# Mutations in a minibinder against a bacterial NlpC/P60 family protein

The target is a bacterial NlpC/P60 family protein.

Target sequence: MQAVEGAKVDYKDDFSNVRPGDLLFFGEKKISHVAISLGGKDYIHQSGDVHINSFDPNTQNYNEKNHKKLKAVRRFF

Starting binder sequence: MEIELSPKYKKKFRKVNRMFNDVFFDGNGGIFDKIERFLEKDDDDVKKLFKELKSPVKELKELVKEIKKSQ

The predicted pose of the binder on its target:
Amino acid sequence: MQAVEGAKVDYKDDFSNVRPGDLLFFGEKKISHVAISLGGKDYIHQSGDVHINSFDPNTQNYNEKNHKKLKAVRRFF
Amino acid sequence: MEIELSPKYKKKFRKVNRMFNDVFFDGNGGIFDKIERFLEKDDDDVKKLFKELKSPVKELKELVKEIKKSQ
């Protein structure tokens, strides 16, 4: 049973529905940045160098700027 | 708390990331606007978008499998 490609993921506040490989789209007026989820609140992206960041504000790798800019999560597989 | 990603996986991620940026951010109009319209029933644009995403999605699947295996 397959999900529809590019399906919207309802990540809610706890990100429990976010799976490794989900795409994260960030922006203000327009989407300008993409990241790949590692599952839950953890994600990998490139901003200069490759970074692993988190949406959990209690972690050292929390990125508040990215968290406020998160606009969409999509699942392609 | 600490997630380590080897240089090998960082290199693979850079390749996959470039492929997605080429699809989503083509300079003159965001392909992402077409993704948002996907939820609004533009079937021809959706087919074209999925055709362009075929390769980057394949590479993404392989990268995710490798990262999971390394953890």

All structures and binding changes reported here are computed predictions, not measurements.

## Step 1: K54R

Binder Lys54, in helix 3, has no lasting contact with the target. With K54R, the modelled interaction gets weaker, and the starting design remains the parent sequence. Arg54 is equally detached. Further along the helix, binder Leu60, Ile67 and Lys68 lose target Gly21, Leu38 and Pro20, respectively, while binder Val64 gains Leu38. Nothing at position 54 explains these shifts.

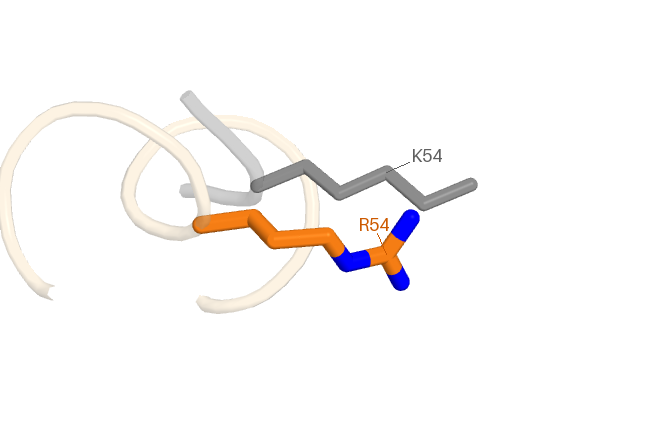
K54R, with no target residue near enough to draw; close-ups show the old side chain in gray, the new one in orange and target residues in blue. Only one of the repeated predictions is pictured each time, with dashes for its possible hydrogen bonds; the description keeps to bonds found in a majority of the models.

## Step 2: V64Y

V64Y replaces a helix 3 valine that rests against target Pro20. The modelled interaction weakens, and the mutation is dropped. Tyr64 cannot be placed reliably, so its contacts are unknown. A large aromatic ring may not fit where the compact valine sits.

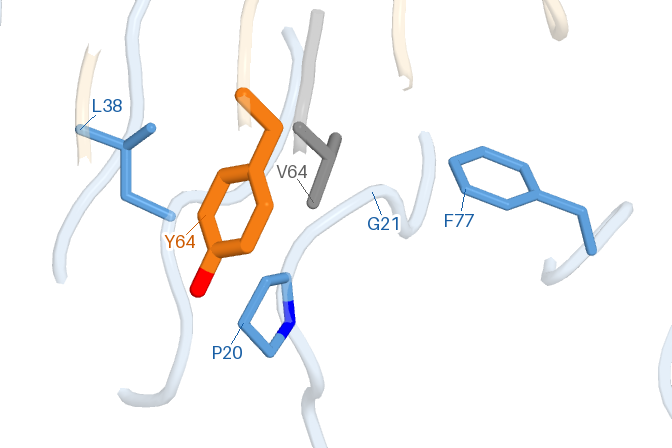
V64Y beside target Pro20, Gly21, Leu38 and Phe77.

## Step 3: F32Y/L39F

Both mutations lie in binder helix 2, where Phe32 touches target Phe25 and Ile31, and Leu39 touches target Lys8. The modelled interaction gets stronger, and this variant becomes the parent sequence. Tyr32 keeps target Ile31 and exchanges Phe25 for Ala72, while Phe39 now meets target Gly6, Arg74 and Phe76. Its ring plausibly suits the flat arginine and phenylalanine side chains, but the contributions of the two mutations cannot be separated.

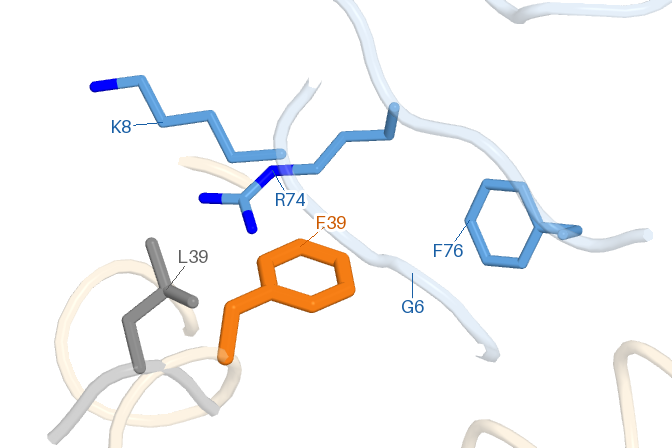
L39F with target Gly6, Lys8, Arg74 and Phe76.

## Step 4: F13K/F50T

Binder Phe13, in helix 1, lies across target Ile36, Ile44, His45, Gln46 and Val50. Binder Phe50, in helix 3, meets target Glu5, Gly6 and Phe76 in the starting design. Replacing both makes the modelled interaction much weaker, and neither mutation is kept. The resulting pose is too uncertain to assign contacts. Putting a charge on a largely nonpolar patch and removing a second aromatic ring could each be costly.

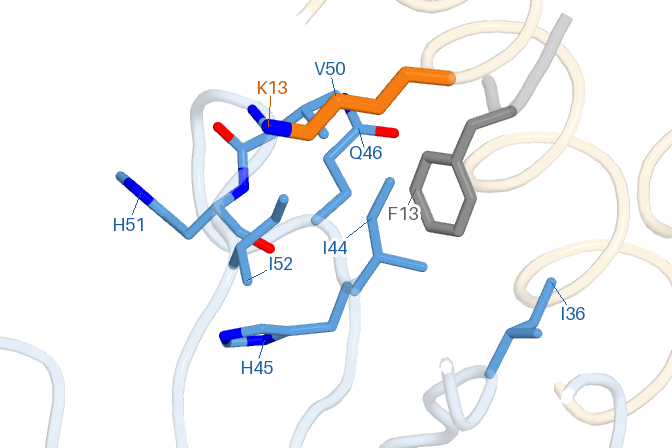
F13K, overlaid on the parent pose, with target Ile36, Ile44, His45, Gln46, Val50, His51 and Ile52.

## Step 5: K54R

K54R is now applied to the F32Y/L39F parent sequence, in which Lys54 still lies clear of the target. The modelled interaction is essentially unchanged, so lysine stays. Arg54 finds no partner, although binder Val64 gains target Phe77 and binder Phe39 loses target Gly6. In neither background does arginine offer an advantage.

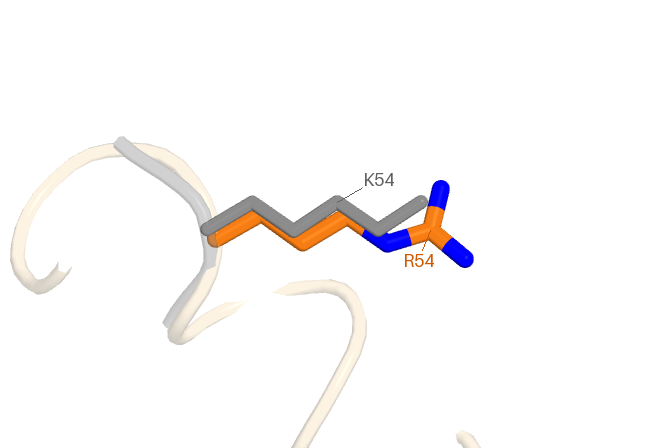
K54R, with no target residue within drawing range.

## Step 6: K61F

Binder Lys61, in helix 3, leans on target Phe77. K61F gives a weaker modelled interaction and is not retained. Phe61 touches target Gly21 instead, and the binder shifts. Binder Asp33 gains a salt bridge to target Lys30, but binder Phe24, Phe25 and Tyr32 lose target Leu23, Val34 and Ala72, respectively. The rigid ring may be unable to reproduce the way the flexible lysine chain lies against Phe77.

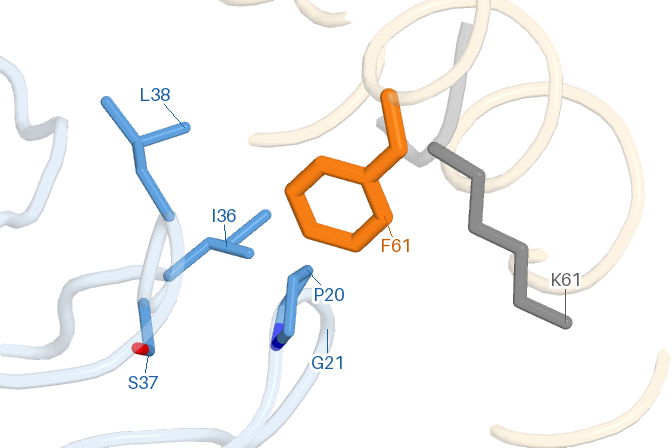
K61F, with the parent binder overlaid on the new pose, near target Pro20, Gly21, Ile36, Ser37 and Leu38.

## Step 7: K61G

K61G removes the side chain that contacts target Phe77. The result is a weaker modelled interaction, and the parent sequence stands. Gly61 only grazes target Leu38, and neighbouring binder Leu60 loses target Gly21 and Phe77. Glycine probably sacrifices both the lysine's packing and some helix stability.

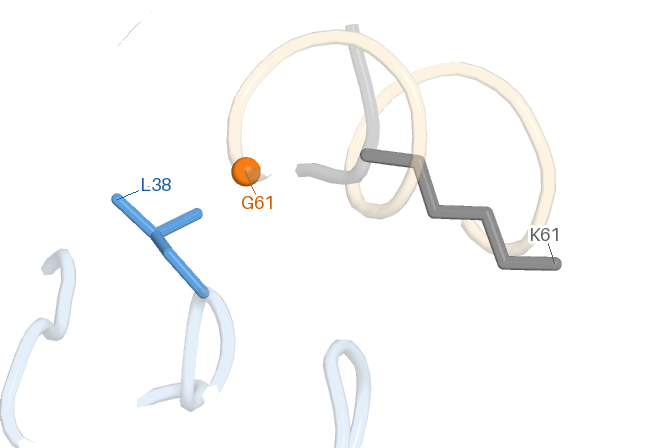
K61G, with the parent binder overlaid on the new pose, near target Leu38.

## Step 8: N17E

Binder Asn17, in helix 1, forms a hydrogen bond with target Gln46. The modelled interaction becomes weaker with N17E, which is discarded. Glu17 still touches Gln46 but lacks the hydrogen bond, and binder Tyr32 loses target Ala72. A charged group may be poorly accommodated so close to the nonpolar surface under binder Phe13.

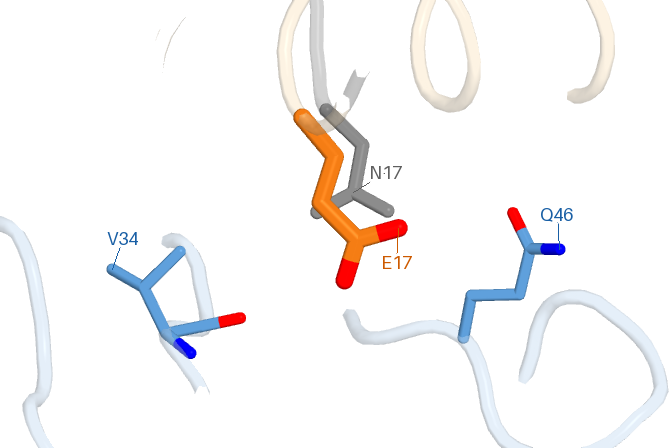
N17E beside target Val34 and Gln46.

## Step 9: D33Y

Binder Asp33, in helix 2, only brushes target Lys30. D33Y leaves the modelled interaction about the same and is not adopted. Tyr33 makes no consistent contact, while binder Tyr32 and Phe39 lose target Ala72 and Gly6, respectively. These peripheral contacts appear to matter little.

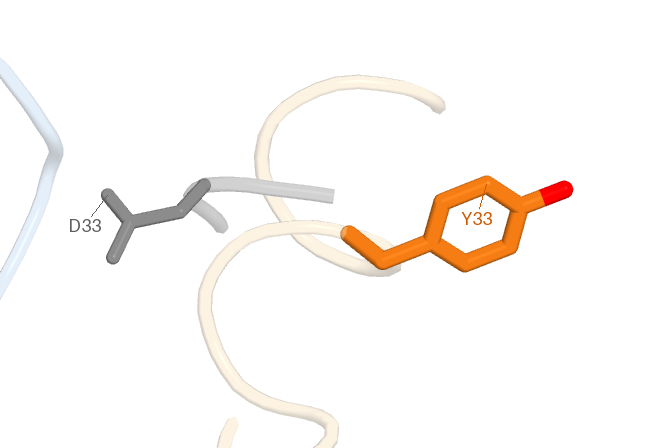
D33Y, with the parent binder overlaid on the new pose and no target residue close enough to show.

## Step 10: N17L

N17L replaces the binder asparagine that hydrogen-bonds to target Gln46. The modelled interaction gets much stronger, and N17L joins F32Y/L39F in the parent sequence. Leu17 settles against target Ile36 and His45. Binder Phe13 gives up target His45, Gln46 and Val50, and binder Leu5 gains target His51. Taken with N17E, this suggests that nonpolar packing serves the site better than a polar group, even at the cost of a hydrogen bond.

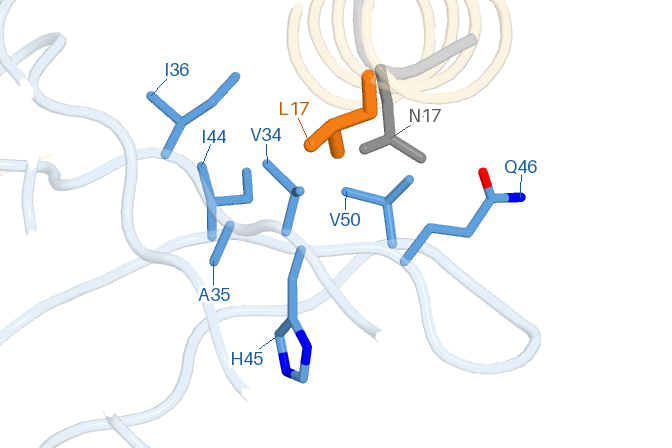
N17L among target Val34, Ala35, Ile36, Ile44, His45, Gln46 and Val50.

## Step 11: K10I/D42R

Binder Lys10, in helix 1, lies against target Val50 and forms a salt bridge with target Asp49. Binder Asp42, in a loop, has no regular partner. Together the mutations weaken the modelled interaction, and both are dropped. Ile10 retains only Val50, Arg42 stays unengaged, and binder Leu5 loses target Ile44, Val50 and His51 while gaining Leu38. The missing salt bridge is a plausible cause, though D42R may also contribute.

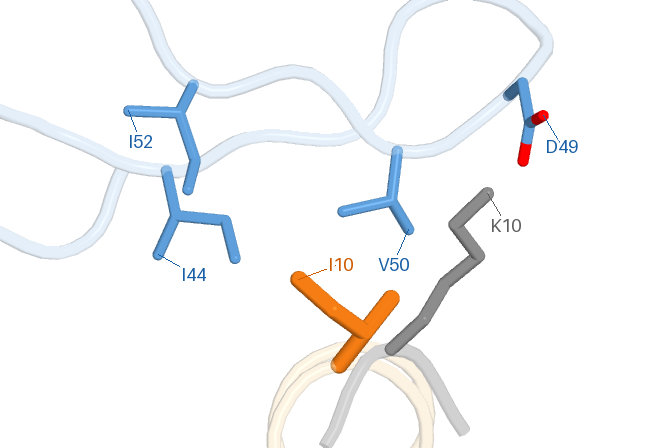
K10I with target Ile44, Asp49, Val50 and Ile52.

## Step 12: E36V

Binder Glu36, in helix 2, makes no persistent contact with the target. A much weaker modelled interaction follows from E36V, so glutamate stays. Val36 is also out of contact, yet distant binder Leu5 loses target Ile44, Val50 and His51. Local contacts do not account for the result. Valine's lower helix propensity, or the loss of charge, may act indirectly.

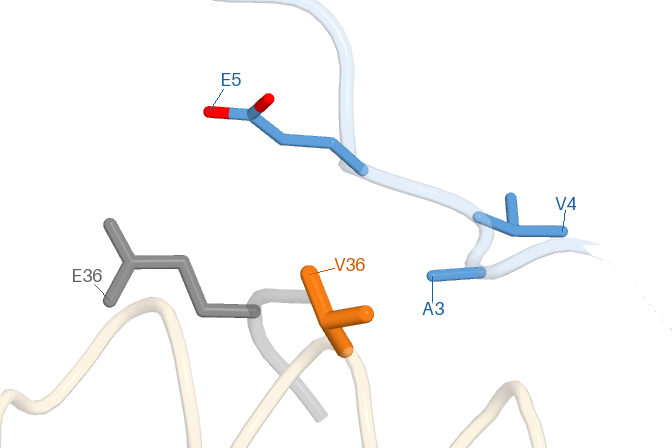
E36V, with the parent binder overlaid on the new pose, near target Ala3, Val4 and Glu5.

## Step 13: L5I/D42F

Binder Leu5, in the N-terminal loop, covers target Ile44, Val50, His51 and Ile52, whereas binder Asp42 has no stable contact. The modelled interaction gets weaker, leaving the parent sequence in place. The pose moves, and Ile5 keeps only Ile52. Phe42 reaches target Phe76, and binder Glu36 forms a salt bridge with target Arg74. Isoleucine's earlier branching may fit this patch less well, but Phe42 could also drive the shift.

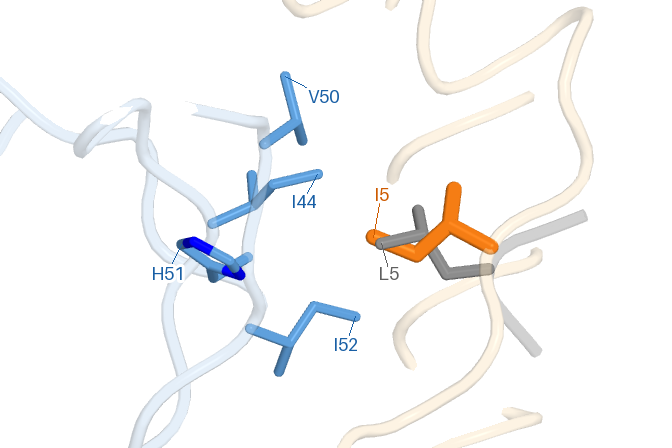
L5I with target Ile44, Val50, His51 and Ile52.

## Step 14: F25Q

Binder Phe25, in the loop after helix 1, spans target Ile31, Ser32, His33 and Val34. F25Q makes the modelled interaction far weaker and is not carried forward. Gln25 holds none of these contacts. Binder Phe24 also loses target Leu23, and binder Leu5 loses target Val50 and His51. The broad ring probably anchors this loop in a way that a flexible polar side chain cannot.

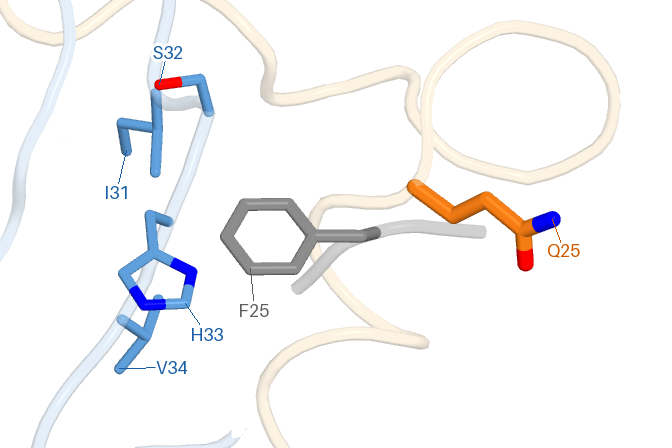
F25Q with target Ile31, Ser32, His33 and Val34.

## Step 15: K61R

K61R keeps the positive charge of the binder lysine that rests on target Phe77. The modelled interaction becomes much weaker, and lysine is retained. Arg61 still touches Phe77, but binder Lys68 loses target Pro20, and binder Leu5 loses target Val50 and His51. Charge alone does not seem sufficient here, and the local contacts do not explain so large a change.

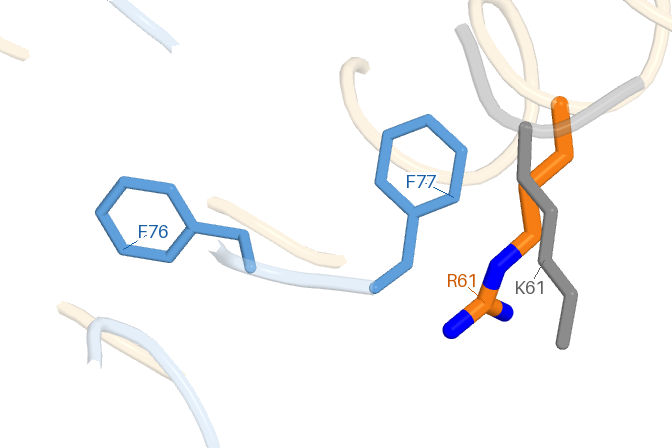
K61R beside target Phe76 and Phe77.

## Step 16: F20L/K61H

Binder Phe20, in helix 1, contacts target Leu23, and binder Lys61 contacts target Phe77. The pair yields a much weaker modelled interaction and is not kept. In a shifted pose, Leu20 touches target Leu23 and Ile36. His61 leaves Phe77 for target Pro20 and a hydrogen bond to the target Leu38 backbone, while binder Leu5 loses target Val50 and His51. The other substitutions at position 61 make K61H a suspect, but F20L is never tested alone.

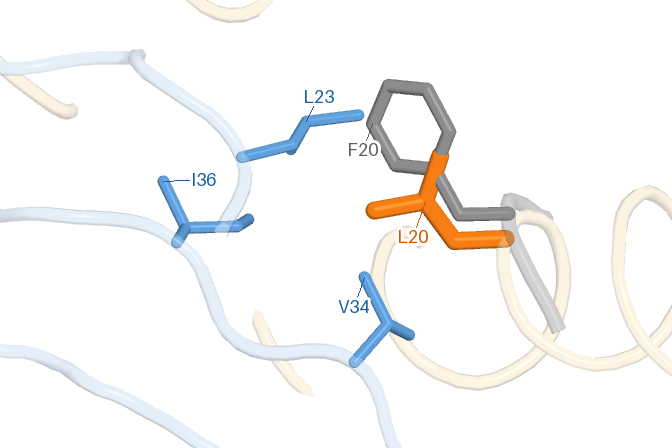
F20L with target Leu23, Val34 and Ile36.

## The final design and what the target favors

The best design is the step 10 variant, N17L/F32Y/L39F. Its modelled interaction is much stronger than that of the starting design, and its interface is predicted with confidence.

Final binder sequence: MEIELSPKYKKKFRKVLRMFNDVFFDGNGGIYDKIERFFEKDDDDVKKLFKELKSPVKELKELVKEIKKSQ

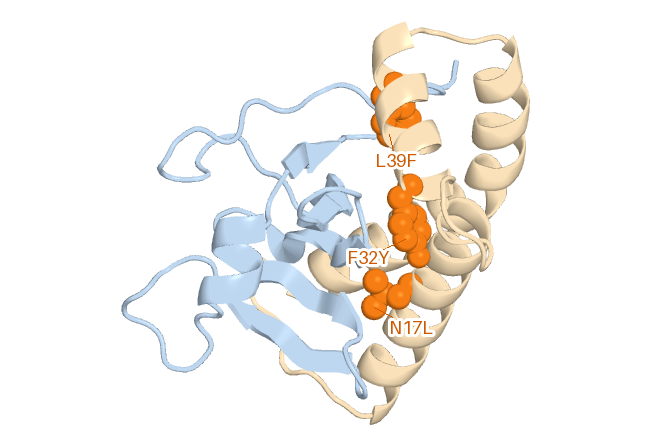
The final complex, with the target in pale blue, the binder in pale orange and the side chains that differ from the start as orange spheres.

The predictions favor nonpolar coverage of the target's strands. Binder Phe13 and Leu17 cover target Ile36, Ile44 and His45, with leucine at position 17 giving the largest predicted gain. Binder Phe20, Phe24 and Phe25 extend this surface over target Leu23, Phe25 and Ile31 to Val34. Binder Leu5 covers target Ile44 and Val50 to Ile52, and several weaker variants lose part of that contact. Alongside, binder Lys10 and Arg14 supply positive charges for target Asp49.

In helix 2, the predictions favor Tyr32 and Phe39 as a pair, ending up against target Lys30 and Ile31, and target Arg74, respectively. Helix 3 presents aliphatic Leu53, Val57 and Leu60 to the region around target Phe76 and Phe77, and compact Val64 to target Pro20. At binder position 61, lysine is preferred to every replacement tried.

The predictions argue against glutamate at binder position 17, glutamine at 25, tyrosine at 64 and the joint removal of the rings at 13 and 50. Mutations at the margins, at positions 33 and 54, bring no predicted gain, and E36V shows that even a residue without direct target contact may be costly to replace.